User: How does this minibinder sit on its target, an aldehyde-activating protein from Polyangia?

Target: MDHDDTTRDAAATNATRTLHGSCHCGLVRFEVDHDPTAEATGCNCVNCTKVGVAGLIVNPAAFRLVQGEDALGMYTWGASGMRRYFCNHCGVHGFVRGNVAELGGEYVSVSLHSIDGVEITEVKVAHWDGRHDNWQAGPRETPWPILDAEIAVPVEV

Starting design: GLDIEDQEFDSVEEFLAFARELLKEVKKNPGARKELKKQFKKLLKKKQKKLQKLFKNGQSYKMALMMIYQLIDNPNAAVGFAKMLAAAASQ

Model: Binder helix 3 supplies most of the interface. Its Met63, Ala64 and Met67 cover a hydrophobic patch formed by target Ile57, Val100, Leu103 and Tyr107, helped by helices 1 and 4. Binder Lys62, Leu65, Met66 and Tyr69 meet a second patch around target Trp128 and Trp135. All structures and binding effects here are computed, not measured.

User: What does the binder replacement Asn57Met do?

Model: It is computed to be neutral, so the start remains the working design. This loop residue trades a glancing contact with target Glu102 for packing against target Trp135. The binder also shifts, gaining and losing contacts that may cancel out.

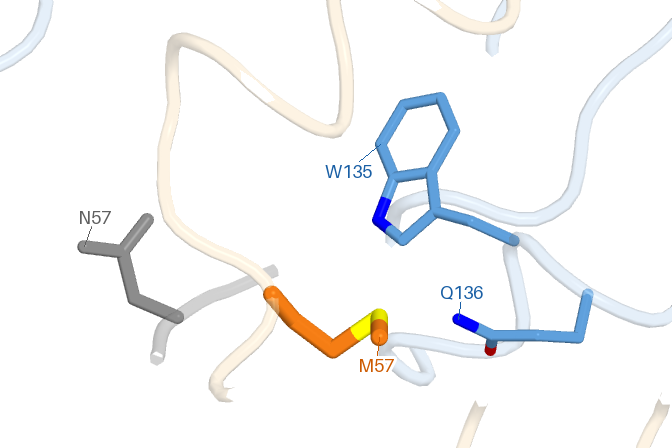
Asn57Met by target Trp135 and Gln136, with the old binder overlaid on the new pose, the old side chain gray, the new orange and target residues blue. Dashes in these pictures mark polar contacts in a single prediction; the discussion ignores those that don't recur across predictions.

User: And Met84His, in helix 4?

Model: The computed result is about the same, and methionine stays. Histidine gives up the contact with target Leu103, which suggests that this contact is dispensable.

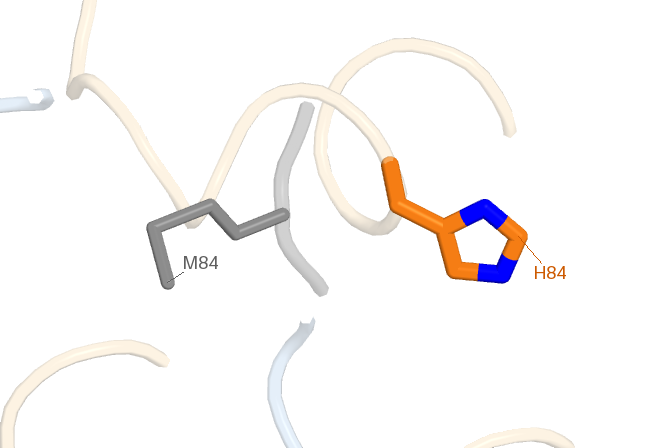
Met84His, with the old binder overlaid on the new pose and no target residue close enough to draw.

User: What about Gln59His?

Model: This is computed to be favorable and becomes the working design. Like glutamine, the helix 3 histidine hydrogen-bonds to target Tyr107, but it also rests against target Ser80 and Met82. The ring probably helps by adding packing while preserving the polar link.

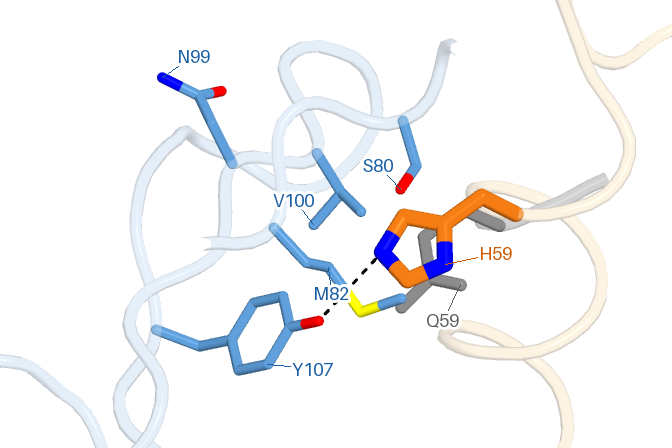
Gln59His among target Ser80, Met82, Asn99, Val100 and Tyr107.

User: How does Ala88Leu fare?

Model: It makes no clear computed difference and is not kept. In helix 4, alanine sits against target Leu103, whereas the larger leucine only grazes target Glu102.

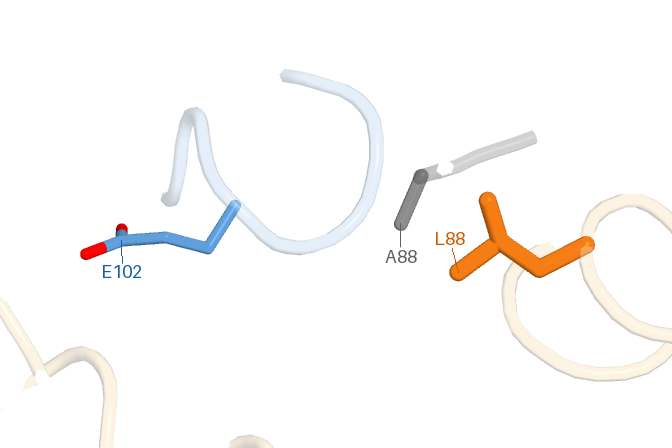
Ala88Leu near target Glu102, with the old binder overlaid on the new pose.

User: And next door, Ala87Gly?

Model: Also neutral in the prediction, so alanine stays. Its methyl group may have little to offer, since alanine merely brushes target Gly104. Glycine makes no lasting contact.

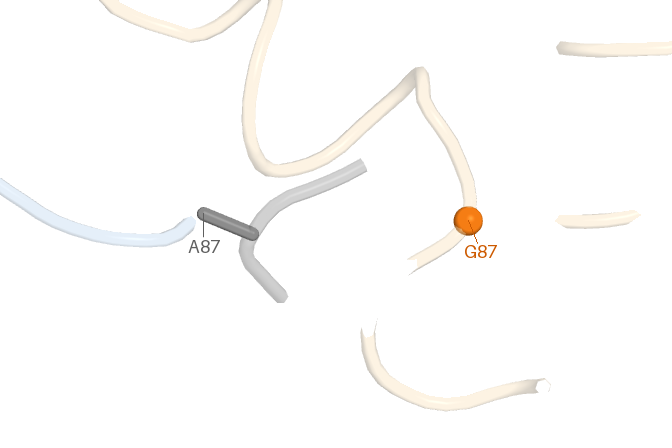
Ala87Gly, with the old binder overlaid on the new pose and no target residue within drawing range.

User: What happens with Leu16Phe, in helix 1?

Model: It is computed to be unfavorable and is dropped. Phenylalanine keeps leucine's contact with target Leu103 and adds target Glu102. However, binder Ala64 leaves that target leucine, and binder Lys41 and Tyr69 lose hydrogen bonds to the target backbone. The bulkier ring may disturb how the helices sit.

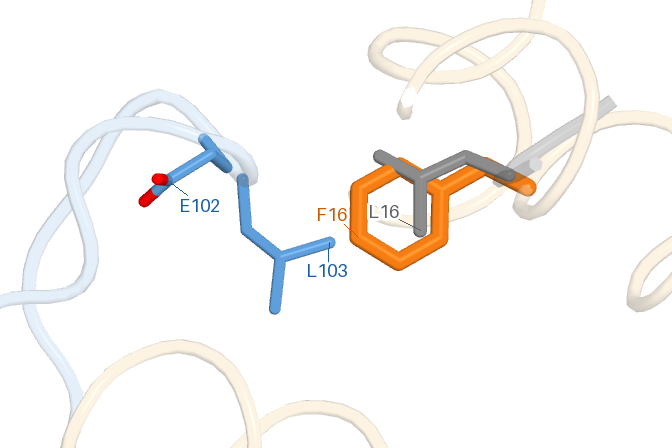
Leu16Phe beside target Glu102 and Leu103.

User: What about Met66Tyr+Ala88Trp?

Model: The pair is computed to be unfavorable, and neither is kept. In helix 3, tyrosine retains methionine's contacts with target Thr41 and Trp128 but loses target Trp135. Tryptophan meets target Leu103, as alanine did. A flexible methionine may fit the target's tryptophans better, though either replacement could be responsible.

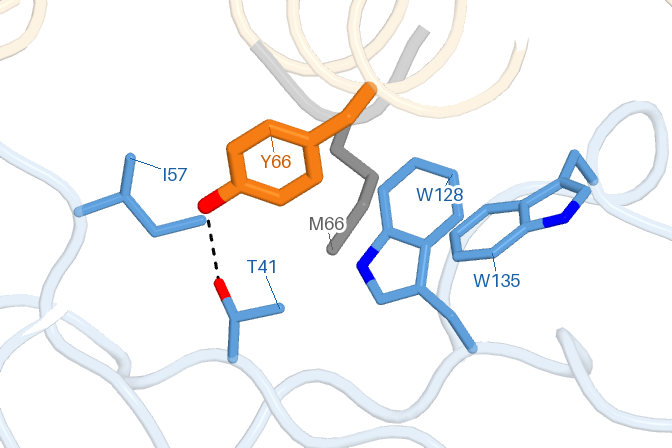
Met66Tyr with target Thr41, Ile57, Trp128 and Trp135.

User: And Met67Lys+Ala88Gln?

Model: This mutant is computed to be strongly unfavorable and is discarded. Methionine lies against target Leu103, while lysine only skims that patch. Glutamine contacts target Leu103 and Gly104, but the binder shifts and its Phe81 leaves target Ile57. Placing a charge on a hydrophobic surface is a plausible cause, although its effect is not isolated.

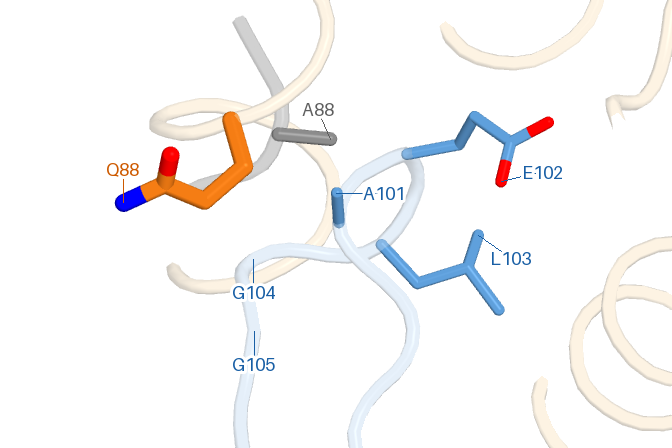
Ala88Gln beside the target loop from Ala101 to Gly105.

User: What does Gln52Arg+Leu65Met do?

Model: It is computed to be favorable, and both replacements join the working design. In helix 2, glutamine has no steady partner, whereas the longer, positive arginine forms a salt bridge with target Asp133. Methionine keeps leucine's contact with target Trp135 and adds target Gln136, and binder Tyr61 now engages both. The gain could come from charge pairing, packing or both.

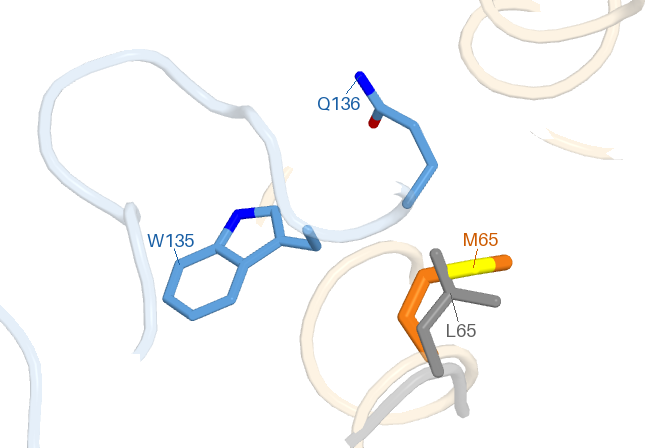
Leu65Met with target Trp135 and Gln136.

User: How about Lys41Arg, also in helix 2?

Model: The prediction is essentially unchanged, so lysine stays. Arginine turns a faint contact with target Ala137 into a hydrogen bond to its backbone, with no evident benefit.

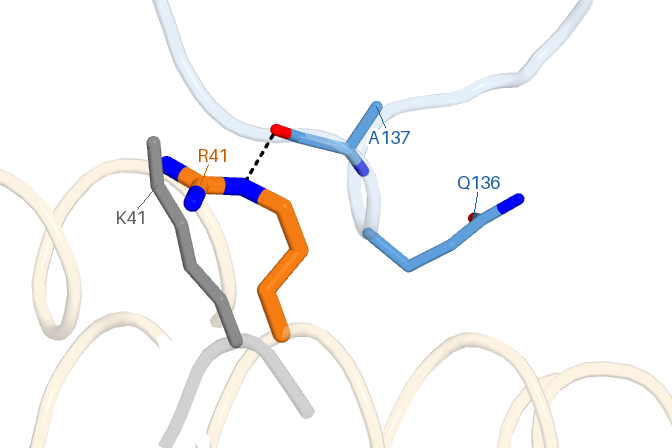
Lys41Arg near target Gln136 and Ala137.

User: And Lys62Gln+Asp73Arg?

Model: Together they are computed to be favorable and are carried forward. Glutamine lies against target Trp135, as lysine did. Further along helix 3, Asp73 has no steady contact, and in the starting design it sits near the likewise negative target Glu39. Arginine forms a salt bridge with that glutamate and touches target Pro139, while binder Arg52 gains hydrogen bonds. The charge reversal plausibly helps, but cannot be credited alone.

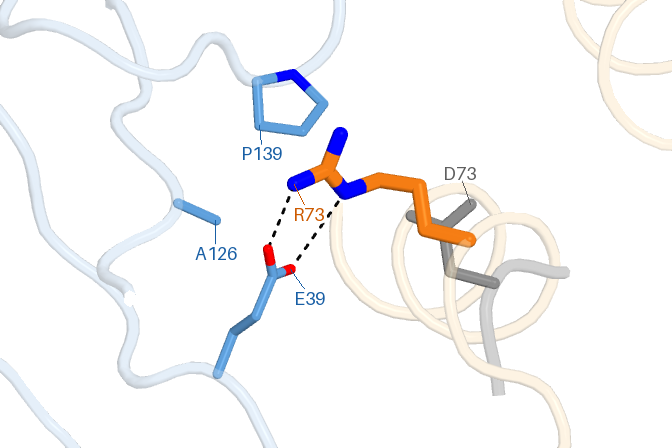
Asp73Arg with target Glu39, Ala126 and Pro139.

User: What about Leu44Pro+Gln62Leu?

Model: The computed effect is strongly unfavorable, and the mutant is set aside. Binder Leu44 and Gln62 normally contact target Gln136 and Trp135, respectively, but the mutant cannot be placed reliably, so its contacts offer no explanation. Proline lacks a backbone hydrogen-bond donor and may disrupt helix 2.

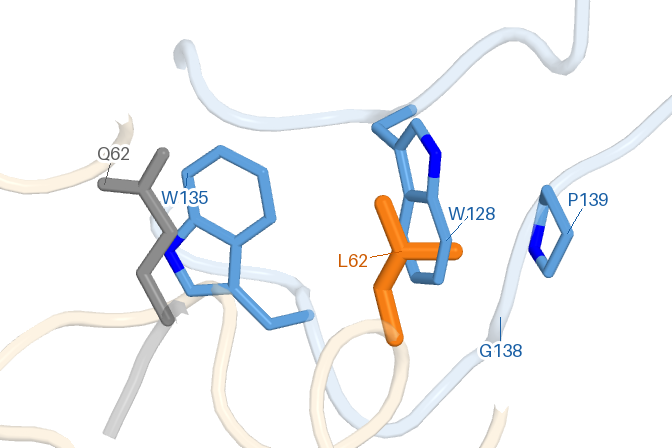
Gln62Leu overlaid on the earlier design's pose, with target Trp128, Trp135, Gly138 and Pro139.

User: How does Asn57Ser+Ser60Ala fare?

Model: It is computed to be unfavorable, so neither is adopted. Loop position 57 has no steady contact before or after. In helix 3, alanine lacks the hydroxyl through which Ser60 hydrogen-bonds to target Glu102, which may explain the decline.

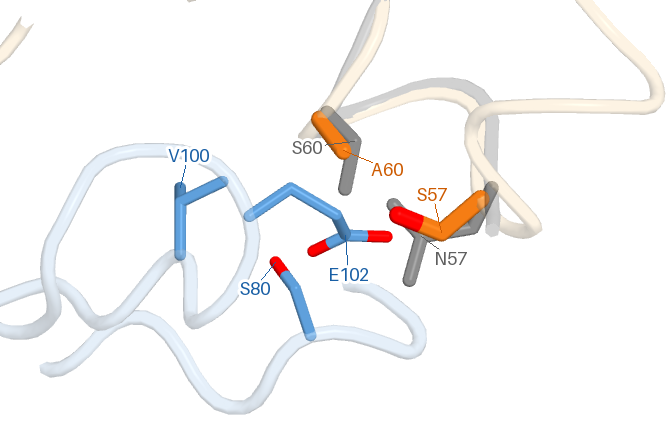
Asn57Ser+Ser60Ala near target Ser80, Val100 and Glu102.

User: And Gln62Glu+Phe81Val?

Model: This pair is computed to be highly unfavorable and is not kept. Glutamate still touches target Trp135, and valine in helix 4 still touches target Ile57. But glutamate brings a negative charge near target Asp133, and binder Met65 slips from target Trp135 and Gln136 to Trp128. Repulsion and valine's smaller size could both contribute.

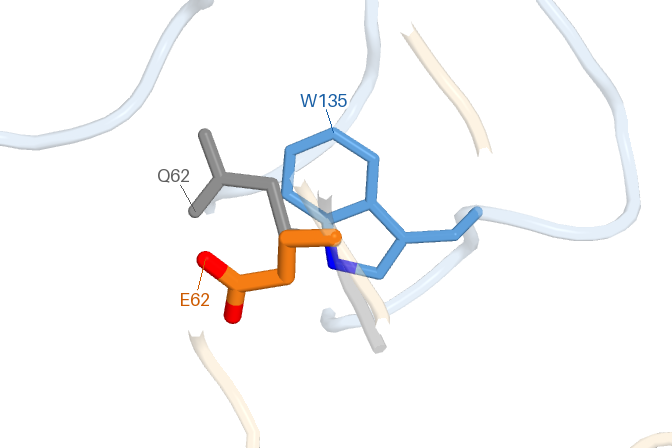
Gln62Glu beside target Trp135.

User: What about Gln62Glu+Met65Ser?

Model: Again the computed effect is strongly unfavorable, and the working design stands. Glutamate gains a hydrogen bond to target Trp135 but sits near target Asp133. Serine loses methionine's packing against target Trp135 and Gln136, and the binder shifts. Both glutamate mutants fit the idea of charge repulsion, though neither isolates it.

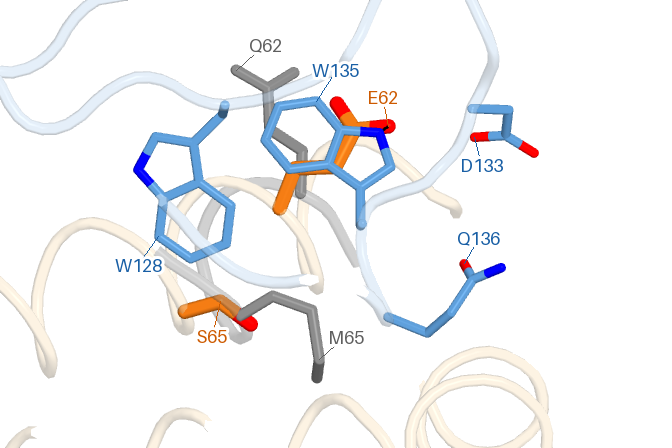
Gln62Glu+Met65Ser with target Trp128, Asp133, Trp135 and Gln136.

User: What does Gln70Gly do?

Model: It is computed to be favorable and enters the working design. This helix 3 glutamine rests on target Trp128, while glycine has no steady contact. Binder Arg52 regains its salt bridge with target Asp133, but other contacts disappear, so the contacts do not clearly explain the gain.

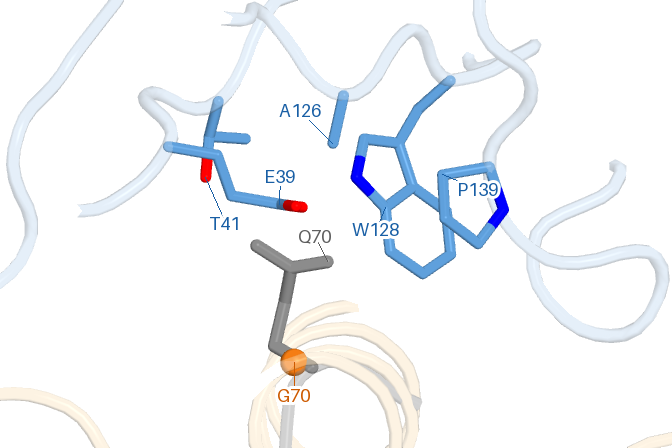
Gln70Gly with target Glu39, Thr41, Ala126, Trp128 and Pro139.

User: And Lys45Gln+Tyr69Phe?

Model: The pair is computed to be neutral and is left out. Position 45 in helix 2 has no steady partner either way. Phenylalanine keeps tyrosine's packing against target Trp128, Gly138 and Pro139 but loses target Gln136, including the backbone hydrogen bond. The ring may therefore matter more than the hydroxyl.

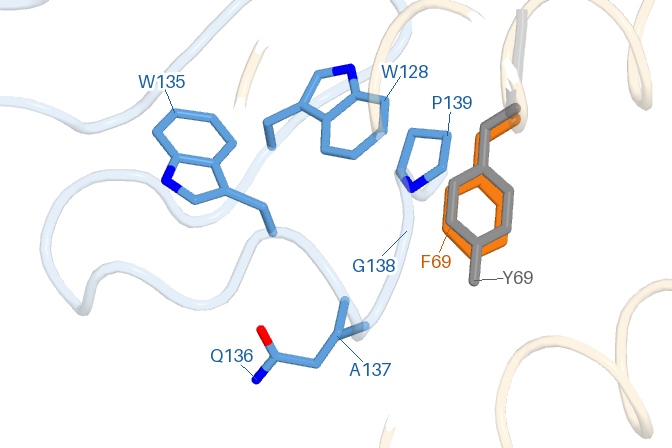
Tyr69Phe with target Trp128 and the stretch from Trp135 to Pro139.

User: Which design comes out best overall?

Model: The one carrying Gln52Arg+Gln59His+Lys62Gln+Leu65Met+Gln70Gly+Asp73Arg. It is computed to be far more favorable than the start, with a confidently predicted interface.

Final design: GLDIEDQEFDSVEEFLAFARELLKEVKKNPGARKELKKQFKKLLKKKQKKLRKLFKNGHSYQMAMMMIYGLIRNPNAAVGFAKMLAAAASQ

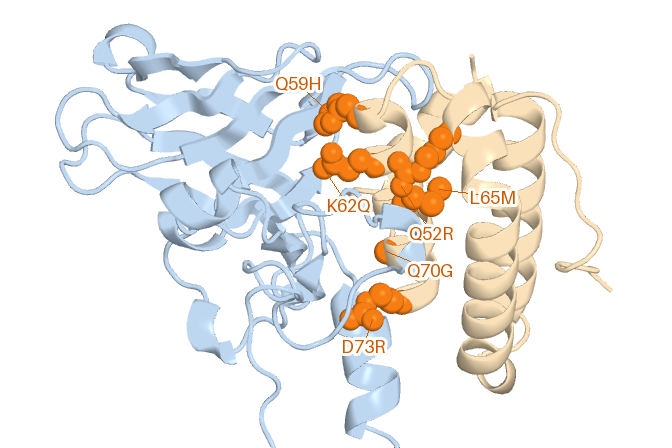
The final complex, with the target pale blue, the binder pale orange and side chains that differ from the start as orange spheres.

User: What does this target want from a binder?

Model: The predictions favor a helix spanning both hydrophobic patches. Binder Met63, Ala64 and Met67, supported by Leu16 and Phe81, cover the region around target Ile57 and Leu103. Binder Tyr61, Met65, Met66, a neutral Gln62 and an aromatic ring at 69 cover target Trp128 and Trp135, with glycine preferred to glutamine at 70.

Around this core they favor matched polar partners: binder arginines at 52 and 73 for target Asp133 and Glu39, binder His59 for target Tyr107, and binder Ser60 for target Glu102.

They disfavor phenylalanine at binder position 16, and extra bulk at 88 shows no benefit. On the less certain evidence of paired replacements, they also argue against proline at 44, alanine at 60, negative charge at 62, smaller side chains at 65 or 81, tyrosine at 66 and lysine at 67.